# Mutating a minibinder against a PPC domain-containing protein

The target was a PPC domain-containing protein from Flavobacteriales.

Target sequence: MVSVQDKASIVESLSDFVNNQHIQAGEVTGIGAVNEATLRFFTPSTKSYVDKTFKEQMEVTNISGNVSEVEGKPMLHLHITLGREDYTALAGHLLDAKIRGAAEFIFYPLNTKVVKTKNEEVGLNFYDFEK

Starting binder: SREREARRLASLIARRAEEQGVDVAVMVLYGEGAVAVPRDGRSRDSSLEERIAFRREILRDPEIRRAIERVMQ

In silico complex, binder last:
Amino acid sequence: MVSVQDKASIVESLSDFVNNQHIQAGEVTGIGAVNEATLRFFTPSTKSYVDKTFKEQMEVTNISGNVSEVEGKPMLHLHITLGREDYTALAGHLLDAKIRGAAEFIFYPLNTKVVKTKNEEVGLNFYDFEK
Amino acid sequence: SREREARRLASLIARRAEEQGVDVAVMVLYGEGAVAVPRDGRSRDSSLEERIAFRREILRDPEIRRAIERVMQ
């Protein structure tokens, strides 16, 4: 039997869901279990990222984040806390994770448009209340 | 099946949100697939107090806890 582990991408699944449901703004929370997660750290002084992938079974004790509009499309901004087998924790900005077990997510949509645009001086997307 | 249990969990969460007047959309991932309950299409935003009360209800609901366990099996 061929494994379908790649179908369980959290960020891809959430992105597909918000697009299909036309959710352009809101909050999201979730918990679950994963066997792979990629976290990102942004260094403001160099405007660079350090990404790291952890391949181990971990408990998602919290995913939280928001949905906003960037360049006309919904964008997820997610942070995660992961419990490891030795009960230490990993946390950070979530690029993606792969489910092994299950996960559930609750979205709290807003009817108000929330837009972000990139601030080139800082290198991050900021809220743009004029759009 | 895990799909059936995931659908039950998602529906239960959505029903609890409806009972509390909280507009949500729910997605449950269960390895090979996903099930979803869309938002109810109402335009009223929920208040922060309503969302907090809903989260408390979910956290202490033994039916939801059992449904999660069934999905994990």

All structures and effects on binding here are computational predictions, not measurements.

## Step 1: arginine 2 to glutamine, glutamate 32 to aspartate, arginine 55 to methionine

The binder carrying Gln2, Asp32 and Met55 was predicted to underperform the starting design, which remained the template (the best design so far). Arg2, in the binder's first helix, had hydrogen-bonded to the backbone of target Gly101, which the shorter glutamine only grazed. In the second helix, Met55 gave up arginine's packing against target Thr29, while loop position 32 stayed peripheral. Either weakened contact could have contributed.

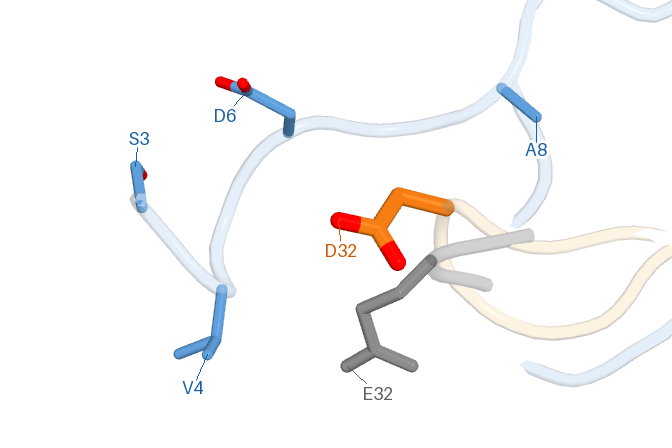
Glutamate 32 to aspartate near target Asp6 and Ala8, with the old side chain gray, the new one orange and target residues blue. Here and below, any dashes link polar atoms that lie close in one sampled model; some don't hold up in repeat predictions, and the text doesn't count them.

## Step 2: aspartate 45 to asparagine

The computed outcome of aspartate 45 to asparagine was a gain in binding, and this became the template. The loop residue still rested on target Leu110 and hydrogen-bonded to the backbone of Asn111, though it lost its bond to that residue's side chain. The contacts do not explain the gain, but a neutral amide may be easier than a charge to bury beside leucine.

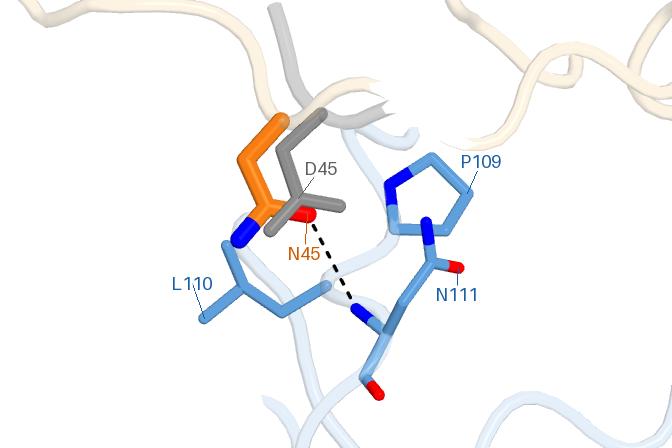
Aspartate 45 to asparagine beside target Leu110 and Asn111.

## Step 3: glutamate 32 to tyrosine, alanine 34 to asparagine, proline 38 to threonine

Predicted affinity for the variant with Tyr32, Asn34 and Thr38 fell sharply, and the binder could not be placed reliably on the target. None of the original residues, in the second strand and nearby loops, had made more than a glancing contact. The mutations may have disturbed the binder's own shape, but the cause was unclear.

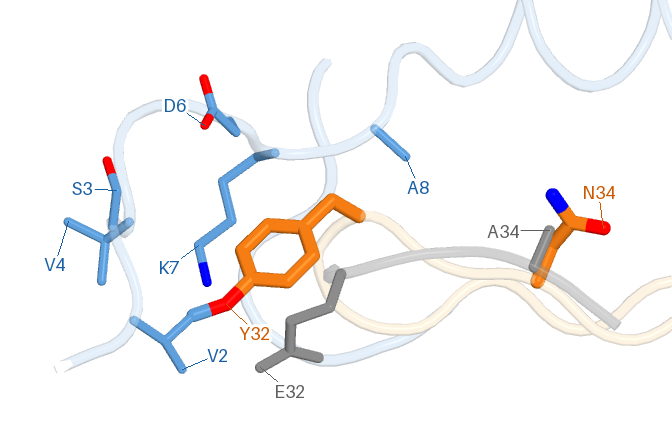
Glutamate 32 to tyrosine and alanine 34 to asparagine near target Val2, Val4 and Lys7.

## Step 4: alanine 25 to glutamate

With alanine 25 to glutamate, the modelled complex seemed more loosely bound. This position in the binder's first strand paired backbones with target Phe107 and leaned on Phe17. Glutamate kept both contacts and reached target Pro109, while binder Arg39 lost its hydrogen bond to target Asn111. A charge probably fit poorly between those nonpolar rings.

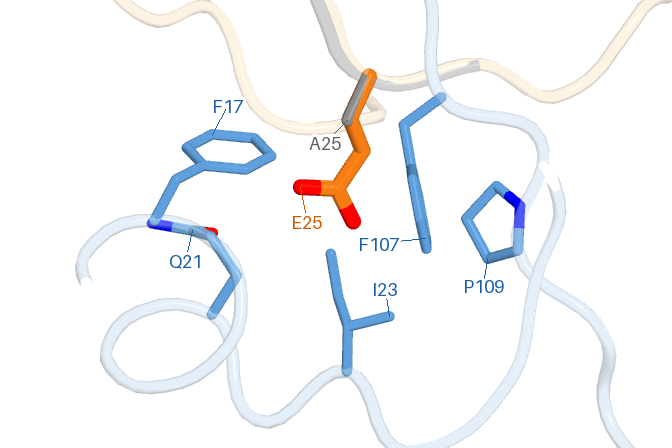
Alanine 25 to glutamate among target Phe17, Phe107 and Pro109.

## Step 5: valine 24 to glutamate, alanine 36 to serine

The binder with Glu24 and Ser36 was predicted to fall far short of the template, and it had no dependable binding position. Val24, just before the first strand, had sat against target Ile106 and Tyr108, and Ala36, in the second strand, against target Phe17. Both mutations put polar groups on hydrophobic surfaces, a likely cost that could not be divided between them.

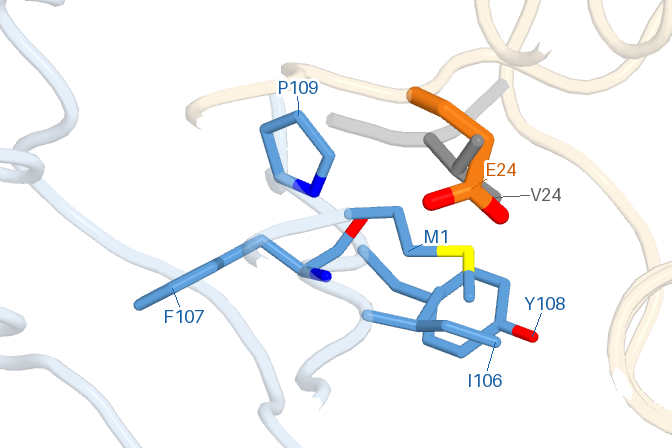
Valine 24 to glutamate beside target Ile106 and Tyr108.

## Step 6: methionine 27 to leucine, arginine 55 to asparagine

Leu27 and Asn55 together brought a predicted gain in binding, and both entered the template. In the first strand, leucine kept methionine's backbone pairing with target Phe105 and its contacts with Leu14 and Phe17, trading packing on Ser13 for packing on Phe105. Being less flexible, it may have filled this hydrophobic pocket at a lower cost.

Arg55 had lain against target Thr29 and hydrogen-bonded to target Asn62, whereas asparagine bonded directly to Thr29. Neither mutation was tested alone.

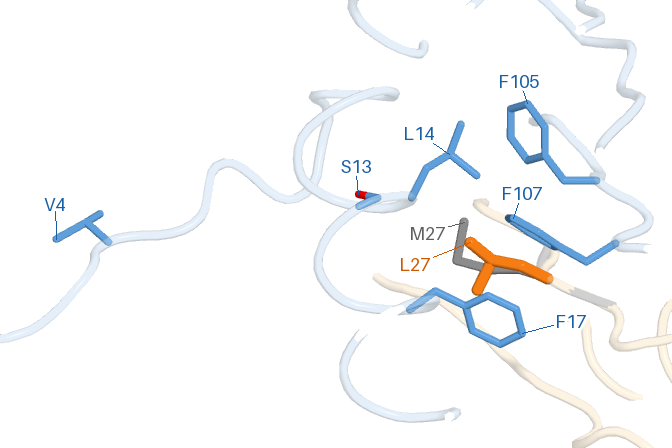
Methionine 27 to leucine among target Leu14, Phe17 and Phe105.

## Step 7: alanine 36 to threonine, proline 38 to aspartate, arginine 42 to leucine

Predicted affinity went down for the variant with Thr36, Asp38 and Leu42, so the template stood. Threonine still touched target Phe17, aspartate added a hydrogen bond to target Gln21, and loop position 42 stayed clear of the target. Elsewhere, binder Leu29 lost contact with target Ile10, hinting at a small shift in the hydrophobic core of the interface.

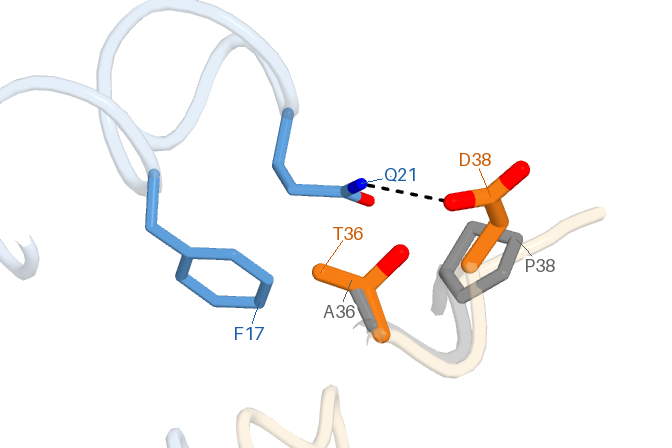
Alanine 36 to threonine and proline 38 to aspartate near target Phe17 and Gln21.

## Step 8: proline 38 to aspartate

With only proline 38 to aspartate, the predicted complex seemed much more loosely bound. Aspartate packed and hydrogen-bonded against target Gln21, which proline had merely brushed. However, binder Arg39 and Asn45 lost hydrogen bonds to target Asn111, even as new bonds formed elsewhere. Proline restricts the backbone, so its value may have lain in shaping this loop.

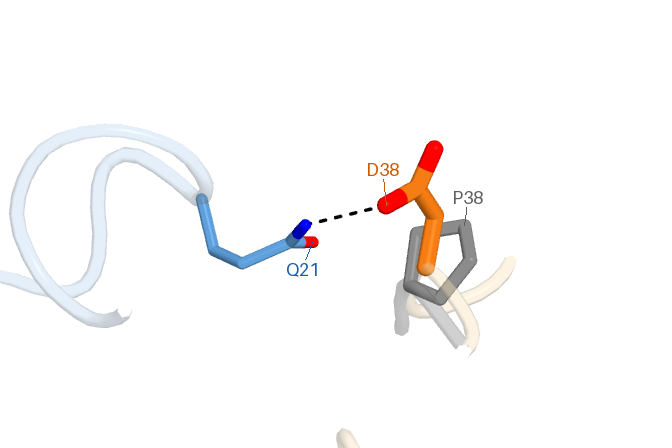
Proline 38 to aspartate beside target Gln21.

## Step 9: arginine 4 to alanine, proline 38 to aspartate

The binder carrying Ala4 and Asp38 was predicted to bind far less well than the template. Position 4, in the first helix, had no lasting contact in either form, and this time aspartate hardly reached target Gln21. The contacts offered no explanation, but losing the proline had been enough for a large drop in step 8.

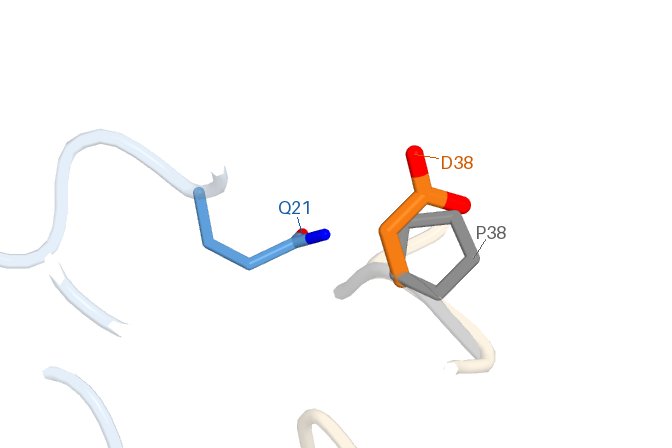
Proline 38 to aspartate with target Gln21.

## Step 10: valine 22 to leucine, isoleucine 64 to valine, valine 71 to leucine

The computed outcome of Leu22, Val64 and Leu71 was improved binding, and all three joined the template. Loop position 22 lost its contact with target Tyr108, while binder Asn55 now packed on that ring and hydrogen-bonded to it. In the third helix, position 64 stayed off the interface and Leu71 covered target Ala102, as valine had. Subtle repacking may have helped, but no single mutation could be credited.

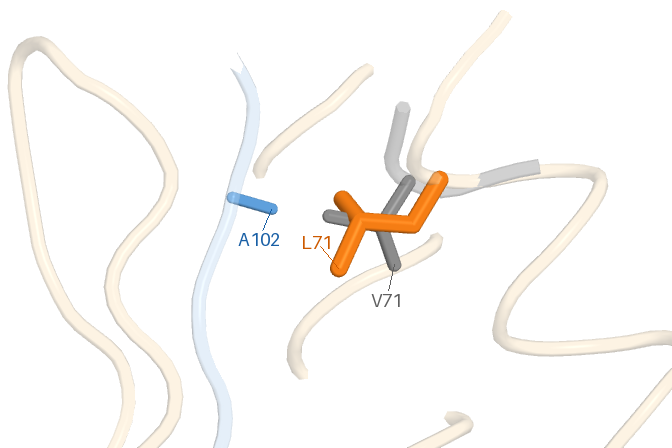
Valine 71 to leucine against target Ala102.

## Step 11: alanine 36 to threonine

Predicted affinity for the alanine 36 to threonine variant went down. Alanine had nestled against target Val2 and Phe17, and threonine kept only Phe17. Its branch and hydroxyl were probably a poor match for a snug, nonpolar spot.

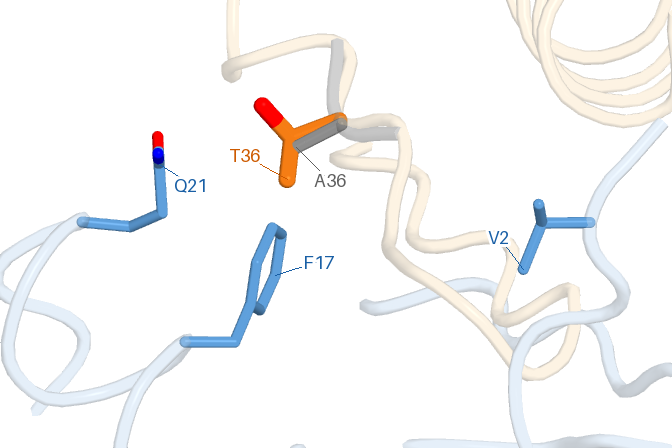
Alanine 36 to threonine near target Val2 and Phe17.

## Step 12: valine 24 to leucine, leucine 27 to isoleucine, arginine 51 to alanine

With Leu24, Ile27 and Ala51, the modelled complex seemed less tightly bound. Leu24 preserved valine's contacts, while Ile27 exchanged target Leu14 for Phe105. In the second helix, Ala51 still touched target Tyr108 but could not replace arginine's salt bridge to target Glu27. Binder Asn55 also let go of Tyr108. The missing salt bridge was a plausible cause, though it was not isolated.

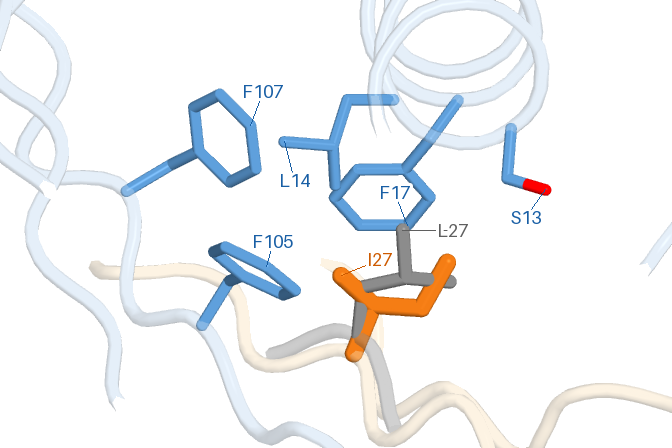
Leucine 27 to isoleucine among target Leu14, Phe17 and Phe105.

## Step 13: proline 38 to aspartate

The binder carrying proline 38 to aspartate, this time on the updated template, was predicted to bind more weakly. Aspartate again packed and hydrogen-bonded against target Gln21, and some packing was added elsewhere. These contacts did not account for the loss, which fit the idea that proline supported the loop's shape.

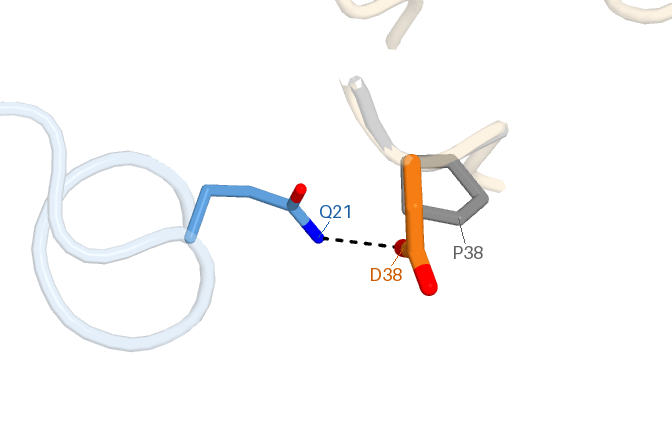
Proline 38 to aspartate next to target Gln21.

## Step 14: leucine 29 to aspartate, alanine 34 to arginine

Introducing Asp29 and Arg34 led to a predicted loss of binding. Leu29, in the first strand, had filled a pocket lined by target Ile10, Ser13, Ile99 and Phe105. Aspartate kept the backbone pairing with target Ala103 and hydrogen-bonded to Ser13, but abandoned Ile10 and Phe105. Arg34 reached much further than alanine, forming a salt bridge with target Asp16. The new polar contacts apparently could not repay placing a charge in a hydrophobic pocket.

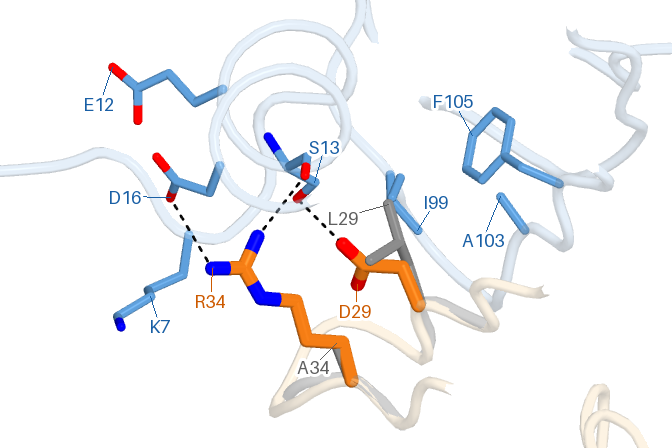
Leucine 29 to aspartate and alanine 34 to arginine near target Ser13, Asp16, Ile99 and Phe105.

## Step 15: proline 38 to aspartate, arginine 42 to leucine

Predicted affinity for the variant with Asp38 and Leu42 stayed about the same, and the template was kept. Aspartate rested on target Gln21. Arg42 had only skimmed target Asn111, but leucine settled against Pro109, Leu110 and Asn111, while binder Arg39 withdrew from that patch. Compared with step 13, leucine seemed to offset the cost of Asp38, though it had made no such contacts in step 7.

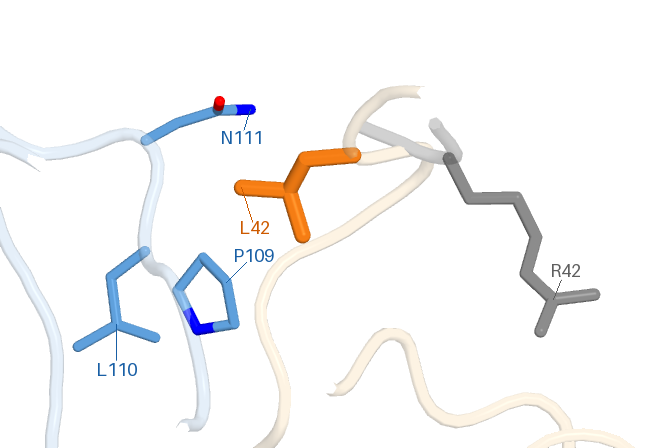
Arginine 42 to leucine beside target Pro109, Leu110 and Asn111.

## Step 16: leucine 9 to lysine, asparagine 45 to tyrosine, leucine 59 to valine

With Lys9, Tyr45 and Val59, the computed complex seemed far more loosely bound. Lysine, in the first helix, added a salt bridge to target Glu104, where leucine had only packed. Tyr45 stayed against target Leu110 and Asn111 but lost the hydrogen bond to the latter's backbone, and Val59 lost leucine's faint contact with target Ile31. The lost bond may have mattered, as might a charge in place of Leu9.

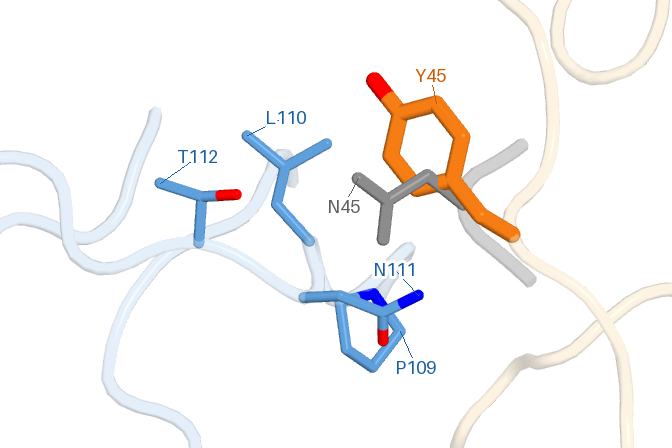
Asparagine 45 to tyrosine beside target Leu110 and Asn111.

## Step 17: valine 24 to isoleucine, serine 46 to glutamate, leucine 71 to methionine

The binder carrying Ile24, Glu46 and Met71 was predicted to underperform the template by a wide margin. Ile24 and Met71 kept their predecessors' contacts, and loop position 46 remained marginal. However, binder Phe54 came away from target Ile106, and binder Asn45 from target Leu110. The larger side chains may have nudged these neighbors aside, but no culprit stood out.

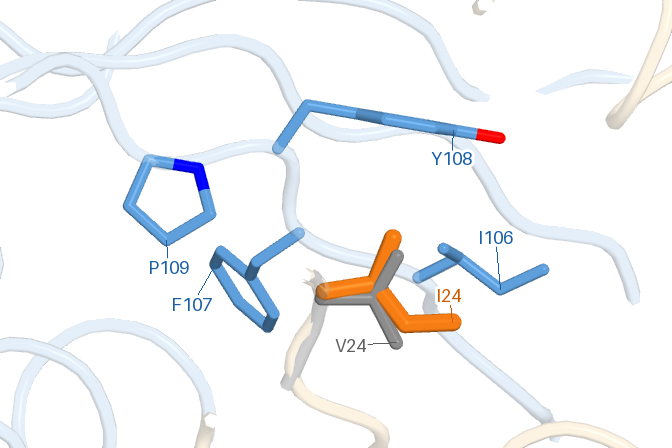
Valine 24 to isoleucine against target Ile106 and Tyr108.

## Step 18: proline 38 to aspartate, asparagine 55 to glutamate, leucine 71 to methionine

The predicted outcome of Asp38, Glu55 and Met71 was a large loss of binding. Glutamate kept asparagine's hydrogen bonds to target Thr29 and Tyr108, aspartate bonded to target Gln21, and methionine stayed on target Ala102. The contacts left the drop unexplained. Asp38 had been costly alone, and Glu55 may have added repulsion from nearby target Glu27.

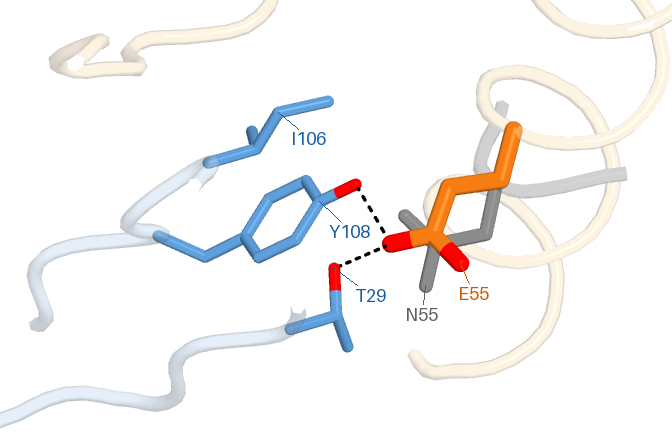
Asparagine 55 to glutamate near target Thr29 and Tyr108.

## The resulting design

The best design was the template from step 10, with Leu22, Leu27, Asn45, Asn55, Val64 and Leu71. It was predicted to bind far better than the starting binder, through a confidently modelled interface.

Final binder: SREREARRLASLIARRAEEQGLDVAVLVLYGEGAVAVPRDGRSRNSSLEERIAFNREILRDPEVRRAIERLMQ

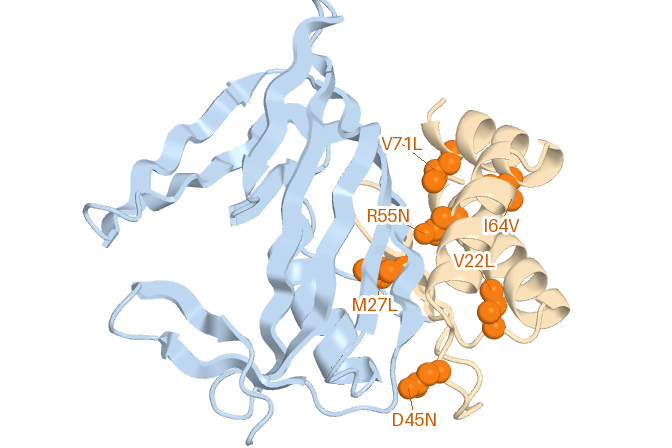
The final complex, with the target pale blue, the binder pale orange and side chains that differ from the start as orange spheres.

## What this target wants

The predictions favored a binder strand whose positions 25, 27 and 29 paired backbones with target Phe107, Phe105 and Ala103. Nonpolar side chains suited this core: small alanines at 25 and 36 against target Phe17, and leucines at 27 and 29 against the surface formed by target Ile10, Leu14, Ile99 and Phe105. Binder Ile13, Val24 and Phe54 covered target Ile106, with Val24 and Phe54 also on Tyr108, while Leu71 and Met72 covered target Ala102.

Around the rim, the favored design used arginine at 51 to pair with target Glu27, and arginines at 2 and 39 to bond with target Gly101 and Asn111. Neutral asparagines at 45 and 55 met the backbone of target Asn111 and the hydroxyls of Thr29 and Tyr108. Proline was preferred at 38 despite its slight contact.

The predictions argued against acidic residues at binder positions 25 and 38, threonine at 36 and, on evidence from combined mutations only, acids at 24, 29 and 55. An extra hydrogen bond or salt bridge was a poor guide to predicted affinity, especially when it came at the expense of hydrophobic packing or the loop's proline.